# A nanobody against TsaB

The starting design is a 119-residue nanobody that lies across a β-strand and a helix of bacterial TsaB, a subunit of the tRNA threonylcarbamoyltransferase complex. All structures and binding effects described here come from computation rather than measurement.

Target: MYLGLRTDSPVVEMYLYSVDGERIAFAEWRADRGMAKGLLLHIETFLKTHEAEFTLLKGVFVFAGPGSFTGLRIGITVANALSYSLSVPVVGACGDDIWAADCVSRLQRGKNDRVVVPFYGAAPRITQPKK

Starting binder: QVQLVESGGGLVQAGGSLRLSCAASGITDDNYVLGWYRQAPGKERELVAGINRDGDLTYYADSVKGRFTISRDNAKNTVYLQMNSLKPEDTAVYYCAALILGSRLIKYWGQGTQVTVSS

Predicted structure:
């Protein structure tokens, strides 16, 4: 299975695809200000609801921008961390309506960006993380 | 004891709408999902839609996305499935479900309510 994340707005999108490229599931989570704290828990809820778990993932994909500085960093950080901890490829894509399908196609061809970086679309603002 | 009571099923013409309700009680775990499964004759039970306890996480099967809407009323501990633009292939028994998300997934089922969509 491939897990996809889009976090460029207060509404988080989560995607689950088969390795054959079919979308198994899609979920939206209205995270608002709780995204950093709650994202991993809500990914786990999404996976469990579809009788999946992190160990079944064969790849991760993430929306890389353009978008909200804080939201993009949260989603990309989690996607990169999952790729590292699970030893699976990670790919990112920037803005259009077919970004998820493009990511899934790249994962199917064995592509791995190793570390996805954000594209903000403008000069980024430097924001200190709050604890 | 977990109890799930469905209502709102029936017979409707294609293109029509129905609203299912499920009153839930007895759930003591904080980490759970309420949802709807359906089972057509001779088919396996499939997940249709779900919503978490807080109502901020929702998901839908691709076959119903854009046509069905799940929602909940926390004061009544009731979940609803608004089904619009119904098709004959939506004909099934619809089951309310509670998915307890502990160390392993535990599912509780309602008795089911029949939805029949005629052409």
């Amino acid at each position: 299975m491939y897990l996809g994340l889009r976090t460029d707005s207060p509404v988080v999108e989560m995607y689950l695809y088969s390795v054959d490229g079919e979308r198994i599931a899609f979920a939206e989570w209205r995270a608002d200000r709780g995204m950093a704290k709650g994202l991993l828990l809500h990914i786990e809820t999404f996976l469990k609801t579809h009788e999946a778990e992190f160990t079944l993932l064969k790849g991760v994909f993430v929306f890389a921008g353009p978008g909200s500085f804080t939201g993009l960093r949260i989603g990309i950080t989690v996607a990169n961390a999952l790729s590292y901890s699970l030893s699976v490829p990670v790919v990112g894509a920037c803005g259009d309506d077919i970004w998820a399908a493009d990511c899934v196609s790249r994962l199917q061809r064995g592509k791995n960006d190793r570390v996805v970086v954000p594209f903000y679309g403008a000069a980024p603002r430097i924001t200190q993380p709050k604890k | 004891q977990v109890q799930l009571v469905e209502s709102g099923g029936g017979l409707v013409q294609a293109g029509g709408s129905l609203r299912l309700s499920c009153a839930a009680s007895g759930i003591t775990d904080d980490n759970y999902v309420l949802g709807w499964y359906r089972q057509a004759p001779g088919k396996e039970r499939e997940l249709v839609a779900g919503i978490n306890r807080d109502g901020d996480l929702t998901y839908y099967a691709d076959s119903v996305k854009g046509r069905f809407t799940i929602s909940r009323d926390n004061a009544k501990n009731t979940v609803y499935l608004q089904m619009n633009s119904l098709k004959p292939e939506d004909t099934a028994v619809y089951y309310c479900a509670a998915l307890i998300l502990g160390s392993r997934l535990i599912k509780y089922w309602g008795q089911g309510t029949q939805v029949t969509v005629s052409s």

Numbering is sequential along each chain and follows no antibody scheme. The binder's CDR2 runs beside the strand, where Asp56 and Thr58 make backbone hydrogen bonds to target Arg30 and Glu28, while binder Leu57 and Tyr59 reach between strand and helix. In CDR3, Leu101 and Gly102 meet the helix around target Lys48. Salt bridges flank this surface, from binder Asp62 to target Arg23 and from binder Lys107 to target Glu51.

Each variant is built on, and compared with, the best design so far, which I call the baseline. Substitutions are always in the binder.

## CDR3 and the helix

The predicted effect of L99S/G102Y is a large loss of binding. Leu99 only grazes target Thr49, while Gly102 hydrogen-bonds through its backbone to target Lys48, and the variant has no reliable docking position. Tyrosine may restrict a loop that needs glycine's flexibility, but the two substitutions cannot be separated here.

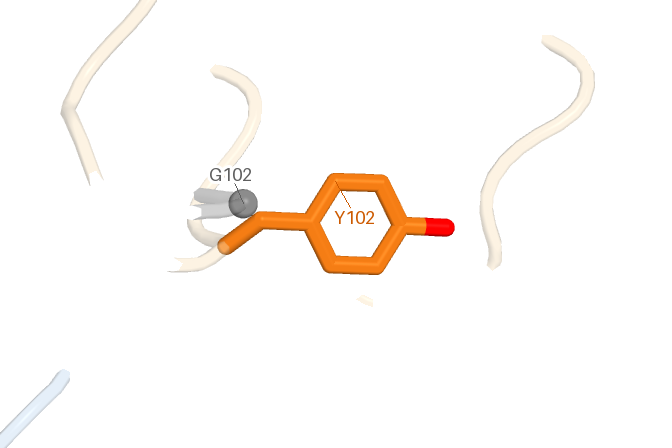
G102Y, with no target residue near enough to draw; close-ups show old side chains in gray, new ones in orange and target residues in blue. In every panel, a dashed line is a polar contact in that particular model; only those that persist from model to model count as bonds in the text.

L101E is expected to lower affinity sharply. Leu101 rests against target Thr45 and Lys48, and with glutamate the complex no longer models convincingly. A nearby lysine might seem to invite an acid, but leucine probably uses the hydrocarbon part of that side chain, and target Glu44 is also close.

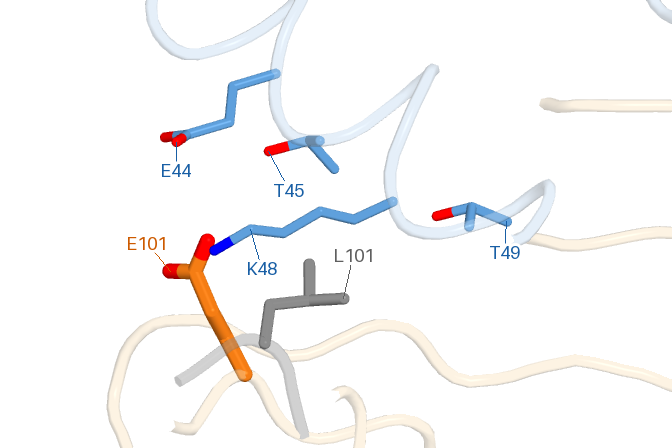
L101E laid onto the baseline pose, beside target Glu44, Thr45, Lys48 and Thr49.

With L105I, the binder underperforms the baseline in the prediction. Leu105 only brushes target Lys48 and Glu51, whereas isoleucine settles against Lys48. That closer contact does not explain the loss.

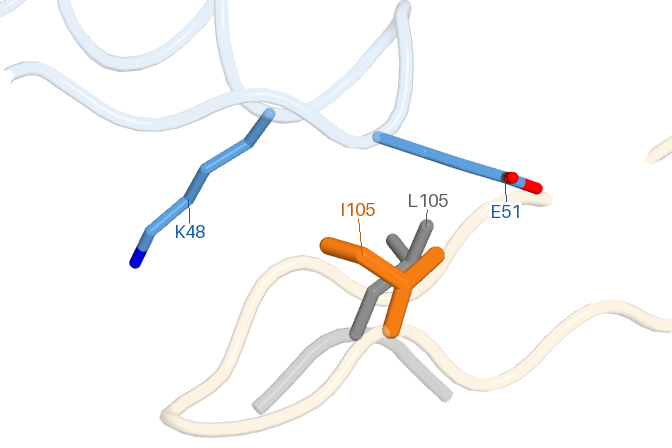
L105I with target Lys48 and Glu51.

## CDR2 and CDR1 near the strand–helix junction

For L57A, the computed verdict is weaker binding. Leu57 spans target Trp29 on the strand and His42 and Thr45 on the helix, and the alanine variant cannot be placed with confidence. A methyl group is presumably too short to bridge them.

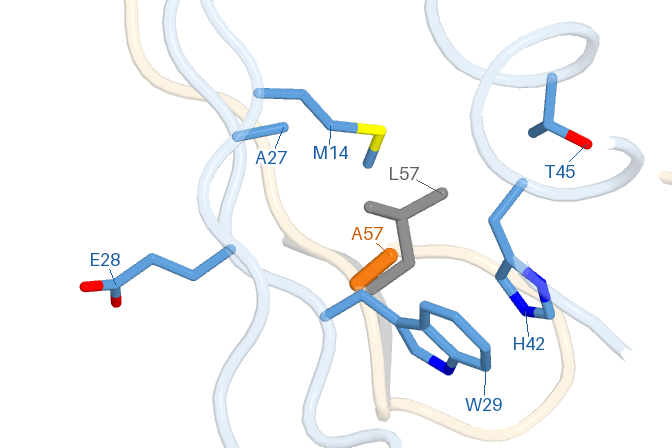
L57A laid onto the baseline pose, with target residues including Trp29, His42 and Thr45.

Bearing L57H/G102Y, the binder is predicted to bind much less strongly. No dependable pose remains to show what becomes of Leu57's bridge or Gly102's hydrogen bond. Histidine brings polarity to a leucine site, but G102Y has now appeared in two large losses, and either substitution could be responsible.

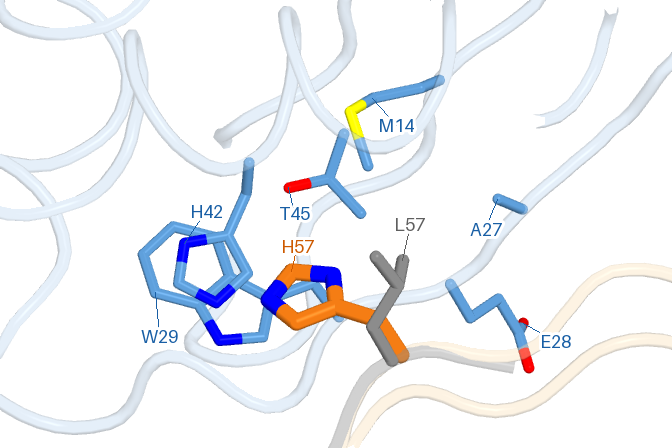
L57H laid onto the baseline pose, near target Trp29, His42 and Thr45.

The model suggests that N31T/T58N/L99S severely hinders recognition, leaving the docking uncertain. In the baseline, Asn31 and Leu99 lightly touch target Thr45 and Thr49, respectively, and Thr58 pairs with the backbone of target Glu28. Asparagine could in principle keep that pairing, but no single substitution can be blamed.

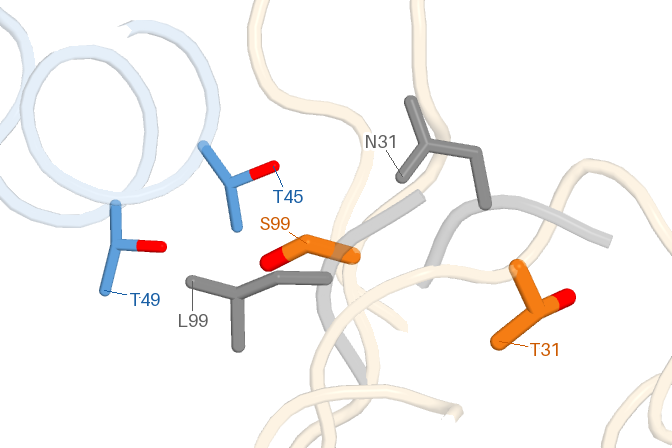
N31T and L99S laid onto the baseline pose, with target Thr45 and Thr49.

The effect of N31L alone is a steep fall in predicted binding, with no trustworthy pose. Asn31's faint contact with target Thr45 hardly accounts for this. Its small polar side chain may instead help shape CDR1.

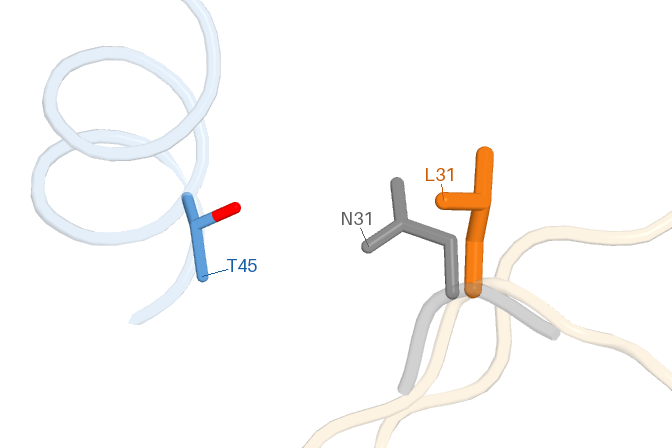
N31L laid onto the baseline pose, next to target Thr45.

## Around the edges and centre of the interface

K107E is expected to reduce affinity greatly. Lys107 forms the salt bridge to target Glu51, and the variant finds no convincing position. Reversing the charge likely turns attraction into repulsion.

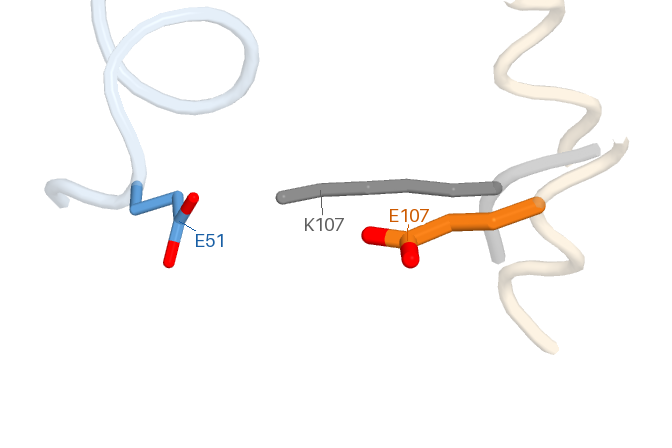
K107E laid onto the baseline pose, opposite target Glu51.

With D56L, the binder is predicted to outperform the baseline. Asp56 lies against target Trp29 and hydrogen-bonds to it. Leucine gives up both contacts, keeps the backbone bond to target Arg30 and leans on that residue instead. Shedding a charge that is costly to bury may outweigh the lost hydrogen bond. D56L joins the baseline.

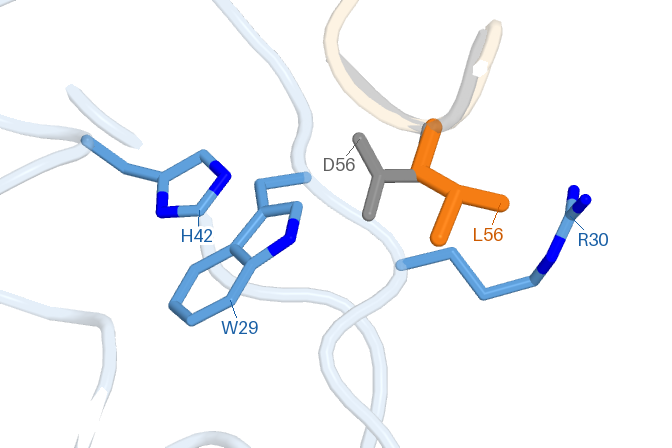
D56L with target Trp29, Arg30 and His42.

The computed verdict on L105E is that binding worsens. Glutamate turns leucine's glancing contacts into packing and a salt bridge with target Lys48, while binder Leu99 and Leu101 gain contacts with the helix. These additions do not explain the result, though nearby target Glu51 could offset the attraction. Both this and L105I engage Lys48 more closely without benefit.

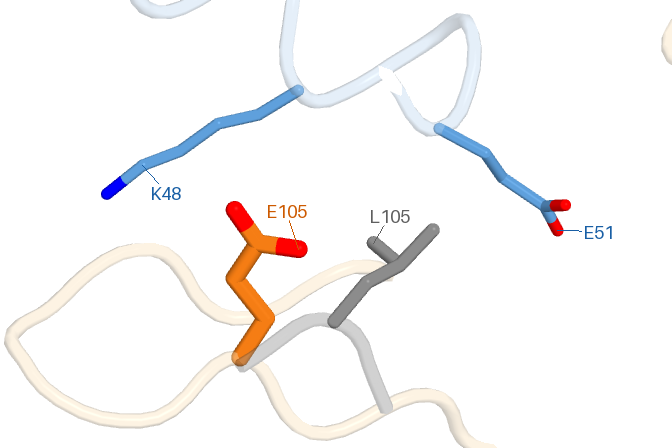
L105E with target Lys48 and Glu51.

Carrying L57F, the binder is expected to bind less strongly. Phenylalanine keeps leucine's partners and adds target Met14, Ala27 and Phe46, and binder Leu101 gains contacts with target Lys48. The ring may be too bulky or rigid to sit comfortably. With alanine also unfavorable, this site seems to select for leucine's size and shape.

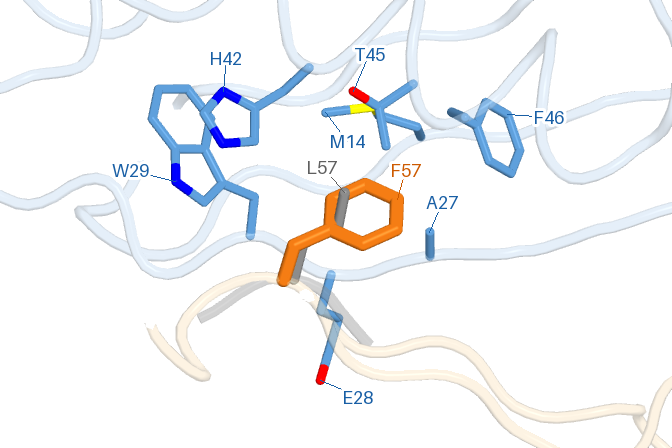
L57F among target Met14, Ala27, Trp29, His42, Thr45 and Phe46.

Modelling suggests that V33E strongly impairs recognition. Val33, in CDR1, just reaches target Thr45 and Thr49, and the glutamate variant has no well-defined placement. As with L101E, an acid facing these threonines may lose water without finding a compensating partner.

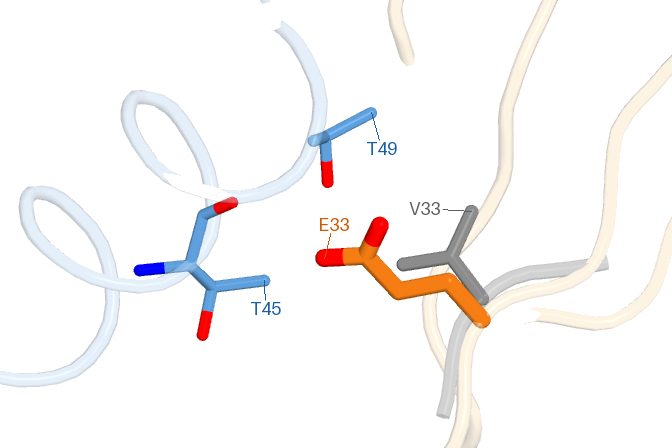
V33E laid onto the baseline pose, facing target Thr45 and Thr49.

## CDR2 along the strand

The predicted effect of L56F/Y59F/L105A is improved binding. Phe56 keeps leucine's contacts with target Arg30. In this baseline, Tyr59 touches target Ala27, Phe46 and Thr49 and hydrogen-bonds to Thr49; phenylalanine loses that bond, retains the packing and adds target His50. Ala105 makes no consistent target contact, while binder Leu99 gains one with Thr49. The credit cannot be divided, and all three substitutions are carried forward.

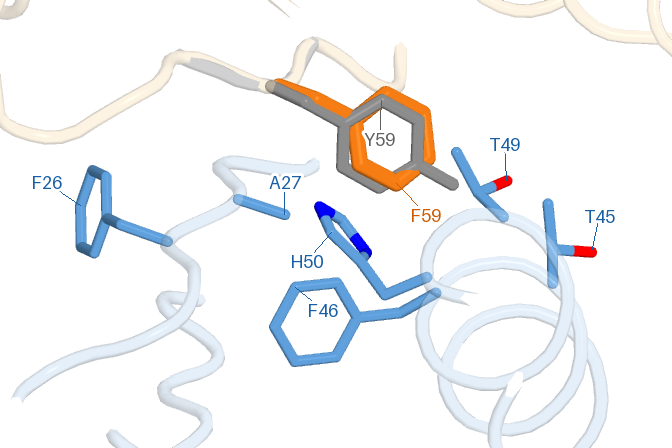
Y59F with target residues including Ala27, Phe46, Thr49 and His50.

F56L/T58R is expected to raise affinity. Returning to leucine keeps the backbone bond to target Arg30, though the packing there drops away. Arg58 preserves threonine's backbone pairing with target Glu28 and adds both packing and a salt bridge to it, a plausible source of the gain. This becomes the baseline.

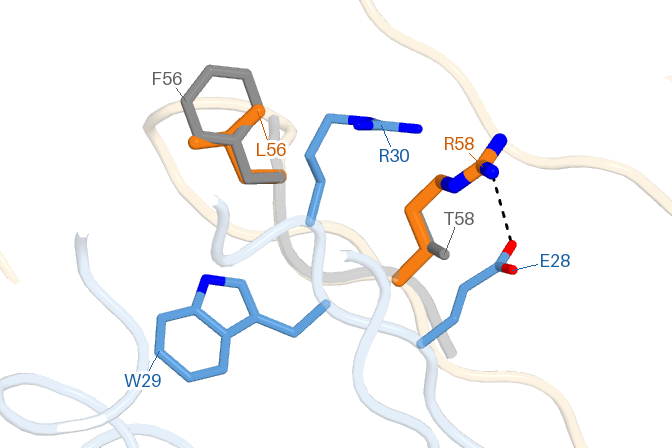
F56L and T58R with target Glu28, Trp29 and Arg30.

With R58T, the binder falls behind the baseline in the calculation. The backbone bond to target Glu28 survives, but the packing and salt bridge disappear. This reversion isolates position 58 and supports a real contribution from the arginine side chain within the model.

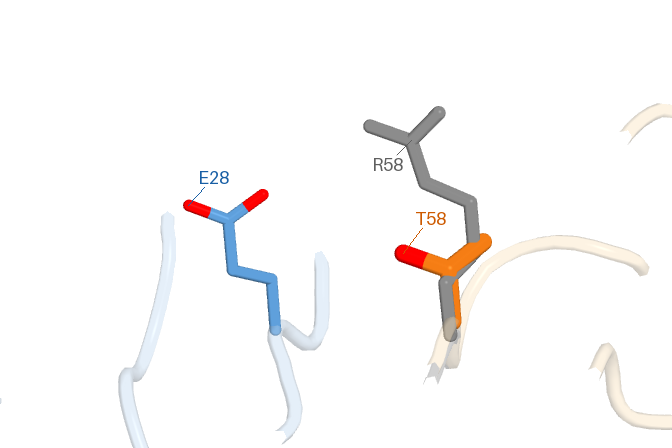
R58T beside target Glu28.

For F59P, the predicted verdict is far weaker binding. Phe59 here contacts target Ala27, Thr45, Phe46 and His50, whereas proline reaches only Phe46 and Thr49. Binder Val33, Tyr37 and Leu99 pick up helix contacts without rescuing it. Proline probably underfills the site and may distort the backbone beside the strand pairing.

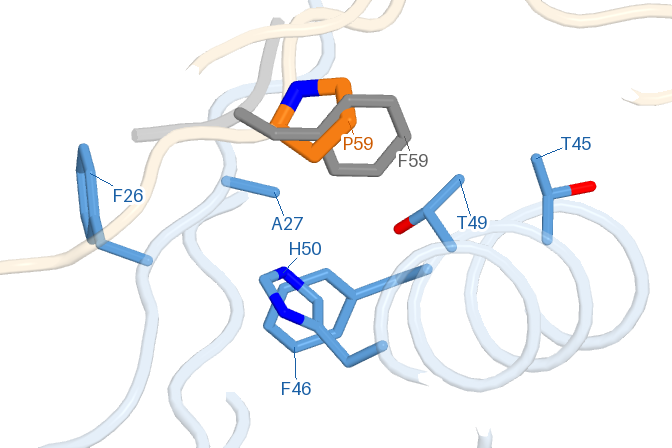
F59P with target Ala27, Thr45, Phe46, Thr49 and His50.

Bearing L56V/R58K, the binder is predicted to hold the target less tightly. Both backbone bonds persist, and valine adds contact with target Trp29, but lysine reproduces neither arginine's packing nor its salt bridge with target Glu28. Positive charge alone may not suffice, although valine could share the blame.

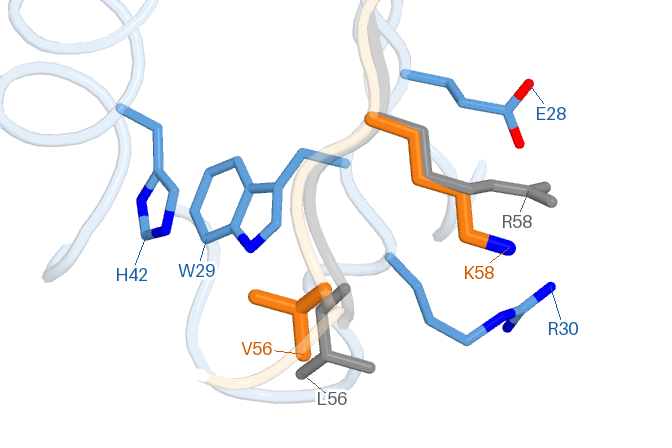
L56V and R58K with target Glu28, Trp29, Arg30 and His42.

The model suggests that F59M enhances recognition. Methionine keeps target Ala27 and Phe46 and exchanges Thr45 and His50 for Thr49, which binder Leu47 now also contacts. A flexible hydrophobic chain may fit between strand and helix better than a ring does. The substitution is retained.

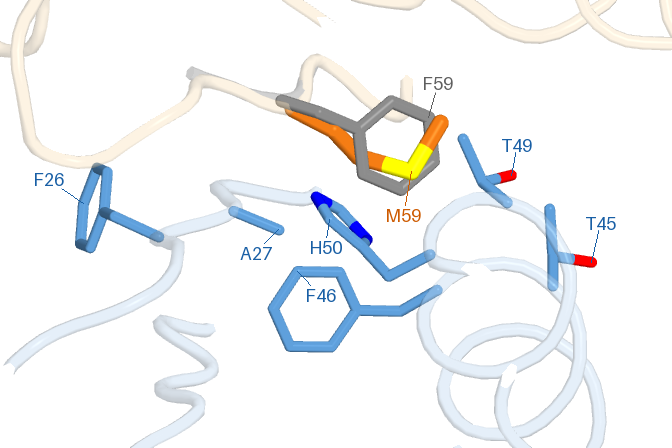
F59M with target Ala27, Thr45, Phe46, Thr49 and His50.

## The complete interface

The F59M variant is the best design overall. It differs from the start by D56L/T58R/Y59M/L105A, has a confidently modelled interface and is predicted to bind far better.

Final binder: QVQLVESGGGLVQAGGSLRLSCAASGITDDNYVLGWYRQAPGKERELVAGINRDGLLRMYADSVKGRFTISRDNAKNTVYLQMNSLKPEDTAVYYCAALILGSRAIKYWGQGTQVTVSS

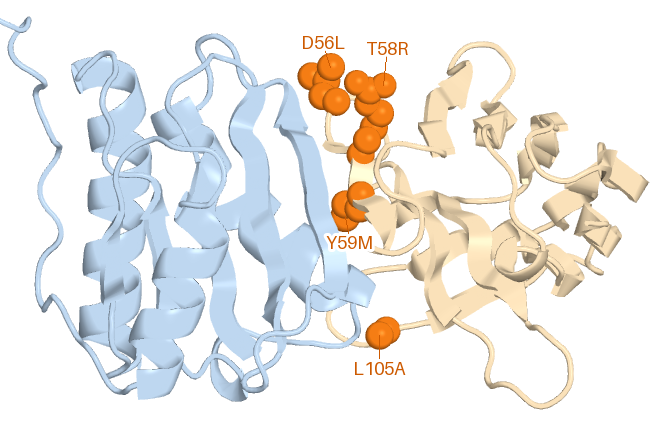
The final complex, with the target in pale blue, the binder in pale orange and side chains that differ from the start as orange spheres.

## What this target wants

The predictions favor a binder that pairs its backbone with the target strand: binder positions 56, 58, 60 and 62 bond to target Arg30, Glu28, Phe26 and Ile24, respectively. Along this run, leucine is preferred to aspartate at 56, and arginine to threonine at 58, where it reaches Glu28.

Between strand and helix, they favor hydrophobic side chains of the appropriate shape: leucine at binder position 57, against target Trp29, His42 and Thr45, and methionine at 59, against target Ala27, Phe46 and Thr49. Binder Leu47, Leu99 and Leu101 cover more of the helix. At the edges, binder Lys107 should stay positive opposite target Glu51, and binder Asp62 pairs with target Arg23, though it was never varied. Position 105 can be small and needs no target contact.

The models argue against acids at binder positions 33, 101, 105 and 107, alanine or phenylalanine at 57, proline at 59, leucine at 31 and isoleucine at 105. Gly102 is prudent to keep, although it was changed only in combination. Extra contacts alone are a poor guide on this surface, since several variants gain them and still lose predicted affinity.